# Binder variants against the chemotaxis protein CheW

## The starting design and how it sits

The target is CheW, an alphaproteobacterial chemotaxis protein; proteins of this family link chemoreceptors to the kinase CheA.

Target sequence: MVTFFVADQIFGLSAYKVRDVLRAQPLTRVPLAAAEIAGAINLRGHIVTAIDVRARLGAPAAPADASHMCVVVERSGEQFCLVVDAVGDVITVDSVDIEPTPSFLPTAWAQVSGGIYRMQERLLLLLDVEQLLSY

The binder is a 68-residue minibinder made of two helices joined by a long loop.

Starting design: SALEYSLERLEEAEKLVKEGKLKAYFIPGEYIPGYGRNPPYFKQSPESVEYILNEIRELKEQLKKQLQ

Here is the predicted structure of the unmutated complex.
Amino acid sequence: MVTFFVADQIFGLSAYKVRDVLRAQPLTRVPLAAAEIAGAINLRGHIVTAIDVRARLGAPAAPADASHMCVVVERSGEQFCLVVDAVGDVITVDSVDIEPTPSFLPTAWAQVSGGIYRMQERLLLLLDVEQLLSY
Amino acid sequence: SALEYSLERLEEAEKLVKEGKLKAYFIPGEYIPGYGRNPPYFKQSPESVEYILNEIRELKEQLKKQLQ
């Protein structure tokens, strides 16, 4: 699991889906695009769509001076850059320890959830890349 | 694809700029967290309109090459 932070919540993605983890990259906004589209980014000659994960989850916008990182994923042969607040550790999660998504989560989060994993003092929300990018 | 979606948005944006219907928060520009949804106000002038059109066209050409 590759872990990352958005709006003080820790999330995880299958490392199998992650192609790269990058520091903040220059990107260009796409006018009139959905709010979740942060823009377009040029990664070594390839244009990749950047997704504002805060916007996708309905979280408040980050402060203007906040740092961010990029988690590059692939869906159906197309690469995407997930714009997140920070990247955490890579951890091992046994499938037997994954619990169903709680009913108290916001609908937007439940729709993209692959379950939860209980850490010592917090819940890790597992994200389903296919659902996250199907919007 | 997401790139095709973006190209369609850029084409519509170019049309609106040419028609004088551009809204400041829908122009190309550097992404800044917190501003991606509510970018700073942009005042239109003949010089700024030409700049905006050039930025839109440049990104459109990059997307078209990649989609070929």

Everything below, structures and outcomes alike, came out of a computer model, and no experiment has tested it.

In the modelled complex, helix 1 of the binder ran along a mostly hydrophobic stretch of the target. Binder Leu3 rested against target Ile47, and the backbones of Ala2 and Leu3 hydrogen-bonded target Glu78. Binder Tyr5 covered target Ala33, while its side chain hydrogen-bonded the backbone of Ala34. Further along, binder Leu10 and Ala13 met target Val30, Pro31 and Leu32. The loop placed binder Tyr31 against target Leu27 and Ala38, with a hydrogen bond to Asp52. From helix 2, binder Leu59 covered target Thr28 and Ala40, and Gln66 reached His46 and Ile47.

Each variant below was built on the incumbent, the best design at that point, and compared with it.

## p.Ser6Leu + p.Pro28Arg

Given p.Ser6Leu + p.Pro28Arg, the binder was predicted to bind the target better, and this variant became the incumbent. Residue 6 sits on helix 1, where Ser had touched target Val30; Leu covered Val30 and Thr49. Residue 28 lies in the loop, where Pro had only grazed target Thr28 and Arg made light contact with Leu27, Thr28 and Arg29. A larger hydrophobic side chain at position 6 probably suited this surface, but the two substitutions were not separated.

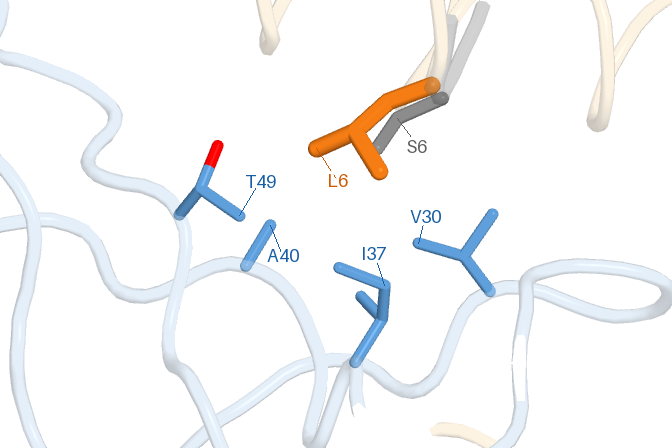
Close-up of p.Ser6Leu with target Val30, Ile37, Ala40 and Thr49; the old side chain is gray, the new one orange and the target residues blue. Dashes in these pictures mark polar contacts in a single prediction; some don't hold up in repeat predictions, and the text doesn't count them.

## p.Tyr5Ile + p.Leu22Met + p.Arg28Val

Expected effect on affinity of p.Tyr5Ile + p.Leu22Met + p.Arg28Val: strongly detrimental. The incumbent stayed. On helix 1, Tyr5 had covered target Ala33 and hydrogen-bonded the backbone of Ala34; Ile5 held no lasting contact. Met22, in the loop after helix 1, still met target Leu32, as Leu had. Val28 lost the light touch on target Arg29, and the neighboring Ile27 lost its backbone pairing with that residue. Ile cannot replace the hydrogen bond of the Tyr side chain, which may explain part of the loss.

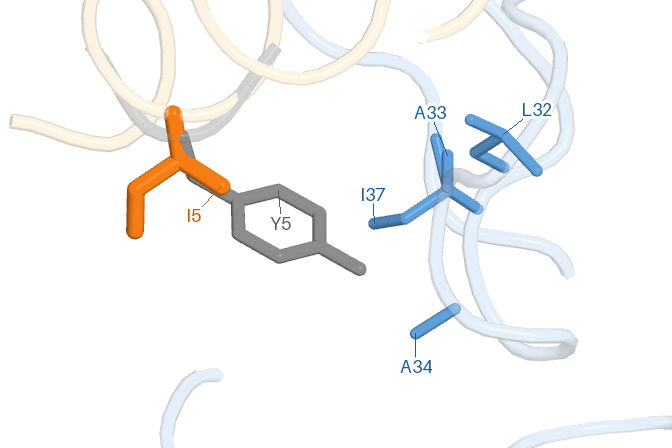
Close-up of p.Tyr5Ile with target Leu32, Ala33, Ala34 and Ile37.

## p.Tyr5Arg + p.Gln62Leu

For p.Tyr5Arg + p.Gln62Leu, the predicted outcome was a plain loss of affinity, so the incumbent was kept. Arg5 gave up Tyr's contact with target Ala33 and its hydrogen bond to the Ala34 backbone, and merely brushed target Tyr135. On helix 2, Leu62 settled against target Ile47, which Gln had barely reached. That hydrophobic gain evidently did not offset the rest. A likely reason is that a charged, non-aromatic side chain was a poor substitute for Tyr beside Ala33.

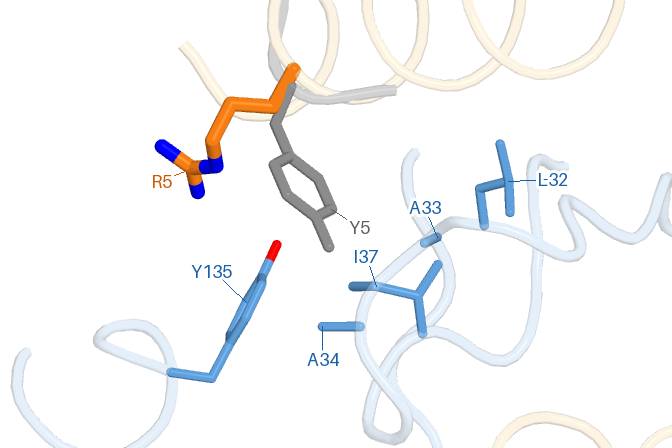
Close-up of p.Tyr5Arg with target Leu32, Ala33, Ala34, Ile37 and Tyr135.

## p.Leu3Tyr + p.Leu10Glu

In simulations of the complex, the p.Leu3Tyr + p.Leu10Glu variant was predicted to bind much less favorably than the incumbent, which remained in place. Both positions are on helix 1. Leu3 had rested against target Ile47, with its backbone hydrogen-bonded to Glu78, and Leu10 had covered target Val30. Neither new side chain could be placed reliably by the model. A negative charge at position 10 probably suited hydrophobic Val30 badly, though the share of each substitution is unknown.

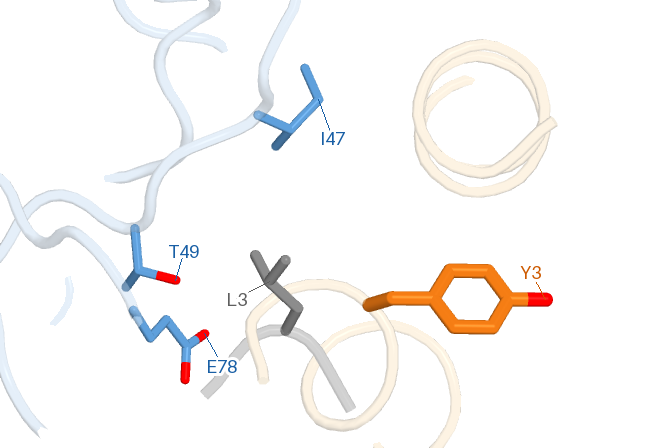
Close-up of p.Leu3Tyr with target Ile47, Thr49 and Glu78.

## p.Ala13Met + p.Phe26His + p.Leu59Ala

Given p.Ala13Met + p.Phe26His + p.Leu59Ala, the binder was predicted to bind the target far worse, and the incumbent did not change. Met13 on helix 1 kept Ala's contacts with target Pro31 and Leu32. In the loop, residue 26 lost its backbone hydrogen bond to target Arg29 when Phe became His. On helix 2, Leu59 had covered target Thr28 and Ala40, whereas Ala59 only grazed Thr28. The short Ala side chain probably left hydrophobic surface uncovered, but three substitutions were changed at once.

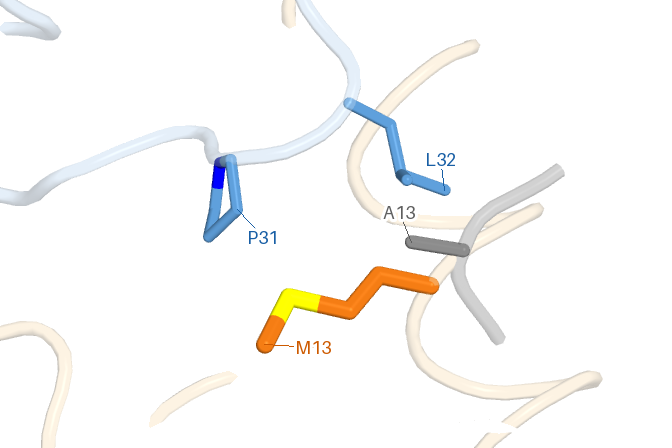
Close-up of p.Ala13Met with target Pro31 and Leu32.

## p.Arg9Lys + p.Tyr35His

Expected effect on affinity of p.Arg9Lys + p.Tyr35His: detrimental, so the incumbent stood. Lys9, on helix 1, kept its positive charge and Arg's contacts with target Leu32 and Ala33. In the loop, Tyr35 had lain against target Arg29; His35 moved to Ala61 and hydrogen-bonded the backbone of Ala62. Nearby, binder Glu30 lost its backbone hydrogen bond to target Arg29, and Tyr31 exchanged its side-chain contact with target His68 for a backbone hydrogen bond. With contacts both gained and lost, the result has no clear explanation.

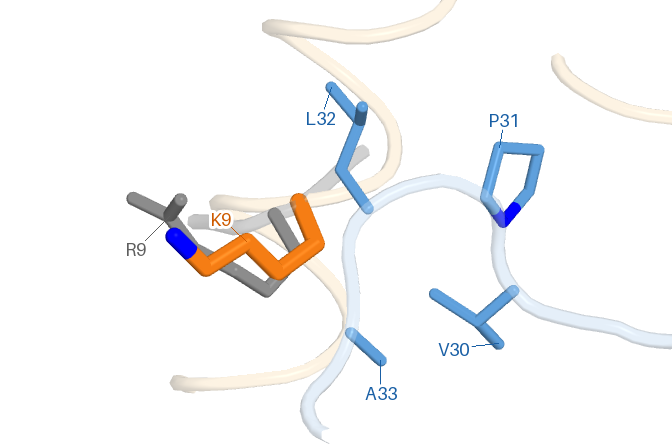
Close-up of p.Arg9Lys with target Val30, Pro31, Leu32 and Ala33.

## p.Leu10Pro

For p.Leu10Pro, the predicted outcome was a large loss of affinity, and the incumbent was retained. This was a single substitution in helix 1, at the residue that covered target Val30. The model could not place Pro10 with confidence, and the contact was gone. Pro is poorly tolerated within a helix, so a disturbed helix 1 is a plausible cause, along with the missing Leu side chain.

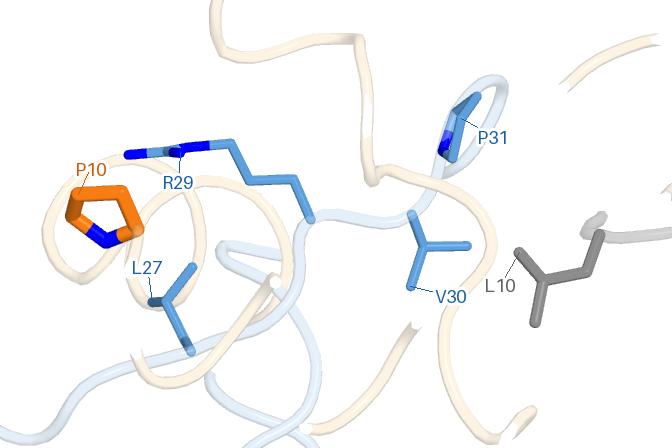
Close-up of p.Leu10Pro, laid onto the earlier design's pose, with target Leu27, Arg29, Val30 and Pro31.

## p.Ala2Lys + p.Glu30Lys

In simulations of the complex, the p.Ala2Lys + p.Glu30Lys variant was predicted to bind less favorably than the incumbent, which was kept. Lys2, at the start of helix 1, retained Ala's contacts with target Thr49 and Phe80 and the backbone hydrogen bond to Glu78, and added Tyr135. In the loop, Glu30 had hydrogen-bonded target Arg29 through its backbone; Lys30 lost that bond and lightly touched Ala64, Asp65 and Ala66 instead. The lost bond may have contributed, but the loop also shifted elsewhere, and neither Lys was tested alone.

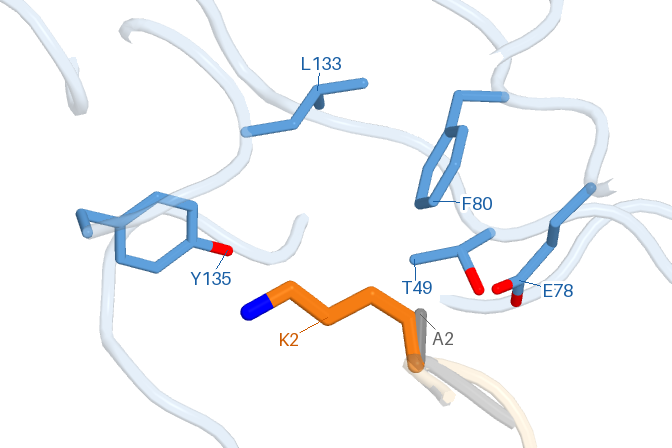
Close-up of p.Ala2Lys with target Thr49, Glu78, Phe80, Leu133 and Tyr135.

## p.Leu6Met

Given p.Leu6Met, the binder was predicted to bind the target about as well as before, and the incumbent was not replaced. On helix 1, Leu6 had covered target Val30 and Thr49. Met6 kept both and also reached Ile37 and Ala40. Both side chains are hydrophobic and similar in size, which probably accounts for the near-equal result; the extra contacts brought no predicted benefit.

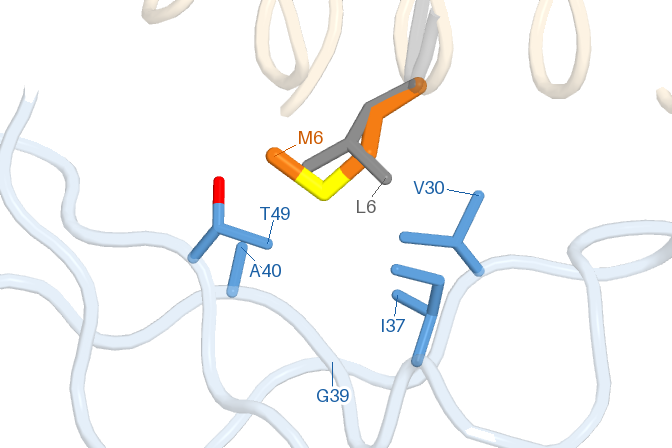
Close-up of p.Leu6Met with target Val30, Ile37, Gly39, Ala40 and Thr49.

## p.Ile27Met

Expected effect on affinity of p.Ile27Met: beneficial. This variant became the incumbent. Residue 27 sits in the loop, where Ile had lain against target Thr28, Arg29 and Pro31 and paired backbone to backbone with Arg29. Met27 kept the pairing and the contacts with Thr28 and Pro31, though not the side-chain contact with Arg29. Binder Arg28 now leaned on target Thr28. The longer, unbranched Met may have fitted better here, but the contacts alone do not prove it.

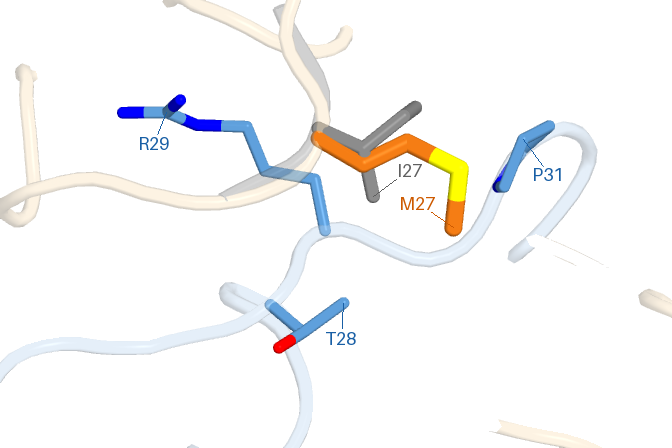
Close-up of p.Ile27Met with target Thr28, Arg29 and Pro31.

## p.Leu22Met + p.Leu59Ala

For p.Leu22Met + p.Leu59Ala, the predicted outcome was a large loss of affinity, and the incumbent stayed. Met22, in the loop after helix 1, kept target Leu32 and added Pro31. On helix 2, Ala59 only grazed target Thr28, where Leu had covered Thr28 and Ala40. Binder Leu16 also lost target Leu32, and Arg28 lost Thr28. Reduced hydrophobic cover at position 59 is the likeliest contributor, though the pair was tested together.

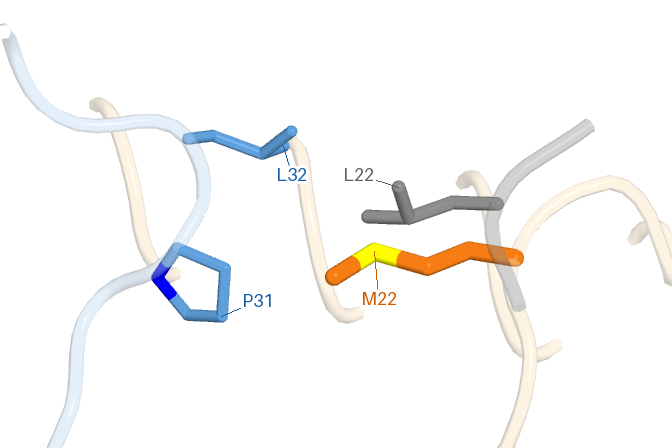
Close-up of p.Leu22Met with target Pro31 and Leu32.

## p.Glu12Trp + p.Ile52Phe + p.Leu63Ile

In simulations of the complex, the p.Glu12Trp + p.Ile52Phe + p.Leu63Ile variant was predicted to bind more favorably than the incumbent and took its place. Trp12, on helix 1, touched target Leu32 more lightly than Glu had. On helix 2, Ile52 had held no lasting contact, whereas Phe52 lay against target Pro31; Ile63 made less of target Ile47 than Leu had. In the loop, binder Ile32 gained target Ala62 and Ala64. The larger aromatic Phe probably helped by reaching Pro31, but the three substitutions were never separated.

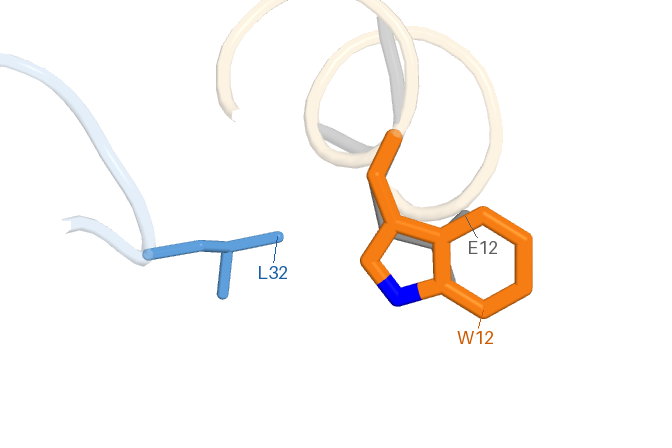
Close-up of p.Glu12Trp with target Leu32.

## p.Leu3Ile + p.Arg37Lys + p.Pro40Ser

Given p.Leu3Ile + p.Arg37Lys + p.Pro40Ser, the binder was predicted to bind the target worse, and the incumbent was kept. Ile3, on helix 1, preserved the contact with target Ile47 and the backbone hydrogen bond to Glu78. The losses were in the loop: Lys37 gave up Arg's contact with target Ala61, and Ser40 gave up Pro's contact with Arg29. Small, polar Ser probably covered less surface than Pro, but no single substitution can be blamed.

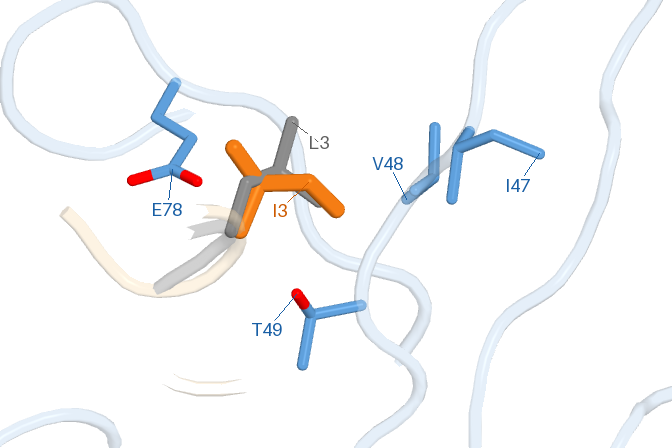
Close-up of p.Leu3Ile with target Ile47, Val48, Thr49 and Glu78.

## p.Phe26Ile + p.Leu59Phe

Expected effect on affinity of p.Phe26Ile + p.Leu59Phe: detrimental, leaving the incumbent unchanged. In the loop, residue 26 lost its backbone hydrogen bond to target Arg29 when Phe became Ile. On helix 2, Phe59 kept Leu's contacts with target Thr28 and Ala40 and added Ile47. Binder Ile32 left target Ala62 and Ala64, while Tyr31 gained His68 and Val83. The bulk of Phe59 may have disturbed the fit despite its added contact; the pair leaves this open.

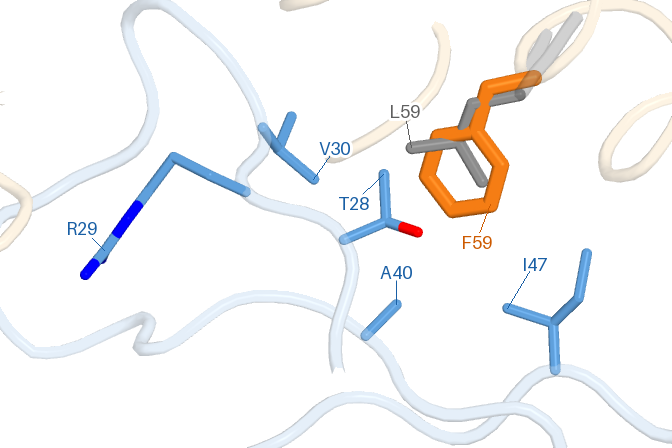
Close-up of p.Leu59Phe with target Thr28, Arg29, Val30, Ala40 and Ile47.

## p.Leu22Met

For p.Leu22Met, the predicted outcome was a plain loss of affinity, and the incumbent was retained. In the loop after helix 1, Leu22 had rested against target Leu32; Met22 kept that contact and added Pro31. Farther along the loop, Tyr35 lost its backbone pairing with target Ala59 and Arg37 lost Ala61. The contacts at position 22 itself do not explain the loss.

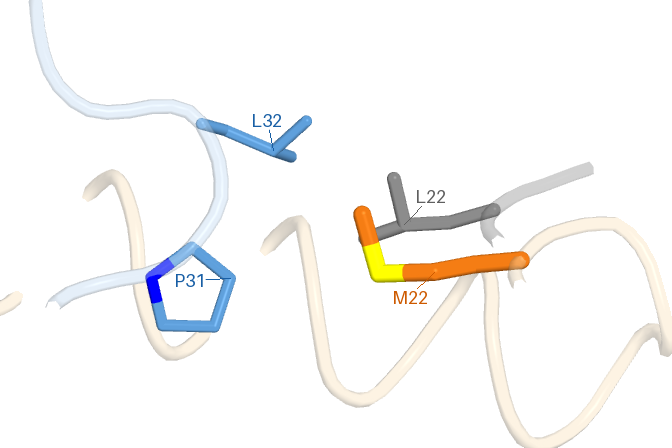
Close-up of p.Leu22Met with target Pro31 and Leu32.

## p.Met27Thr + p.Ile32Ala

In simulations of the complex, the p.Met27Thr + p.Ile32Ala variant was predicted to bind much less favorably than the incumbent, which kept its place. Both residues are in the loop. Thr27 kept the backbone pairing with target Arg29 but lost Met's contacts with Thr28 and Pro31. Ala32 held target Ala64 but lost Ala62. Replacing two hydrophobic side chains with smaller ones, one of them polar, probably stripped cover from the target, though their shares are unknown.

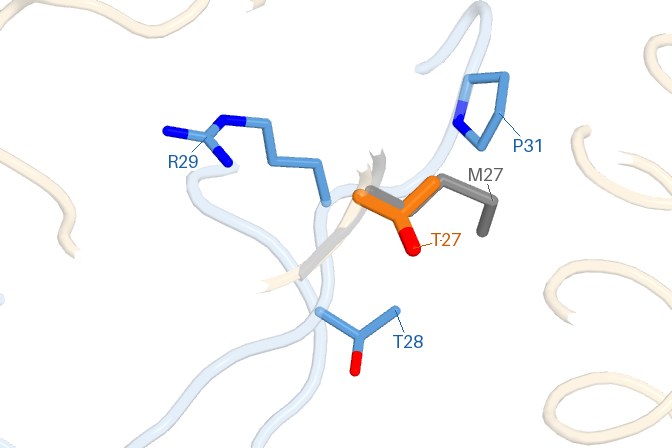
Close-up of p.Met27Thr with target Thr28, Arg29 and Pro31.

## The best design

The overall best was the incumbent carrying p.Ser6Leu, p.Glu12Trp, p.Ile27Met, p.Pro28Arg, p.Ile52Phe and p.Leu63Ile. Its predicted improvement over the starting design was large.

Final design: SALEYLLERLEWAEKLVKEGKLKAYFMRGEYIPGYGRNPPYFKQSPESVEYFLNEIRELKEQIKKQLQ

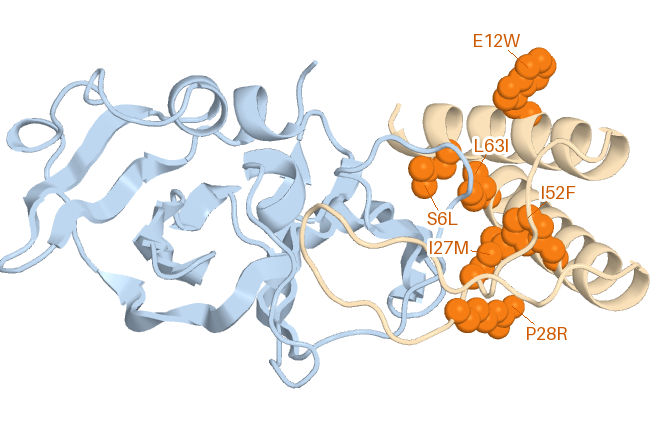
The whole final complex, with the target pale blue, the binder pale orange and the side chains that differ from the start shown as orange spheres.

## What this target wants from a binder

The predictions favored hydrophobic cover over target Thr28, Val30, Pro31, Leu32 and Ile47. On helix 1, position 10 wanted Leu: Pro alone was costly, and Glu was part of another large loss. Position 6 accepted Leu or Met equally well. Position 5 favored Tyr, which combines an aromatic ring with a hydrogen bond; variants with Ile or Arg there did worse, always alongside other substitutions.

On helix 2, Leu remained the best choice at position 59. Both variants with Ala there lost heavily and the one with Phe lost plainly, again in company. Phe52 is promising for Pro31, but it arrived with Trp12 and Ile63.

In the loop, Met was favored over Ile at position 27, and Leu over Met at position 22, both in single tests. The backbone hydrogen bonds to target Arg29 seem worth protecting, since several weaker variants lost one, though never as the only change. Tyr31, bonded to target Asp52, was never substituted, so its importance is untested.

The predictions advise against Pro within helix 1, charge facing Val30, and trimming the hydrophobic side chains that cover the target. They also warn against counting contacts: Met22 gained one and was still predicted to bind worse.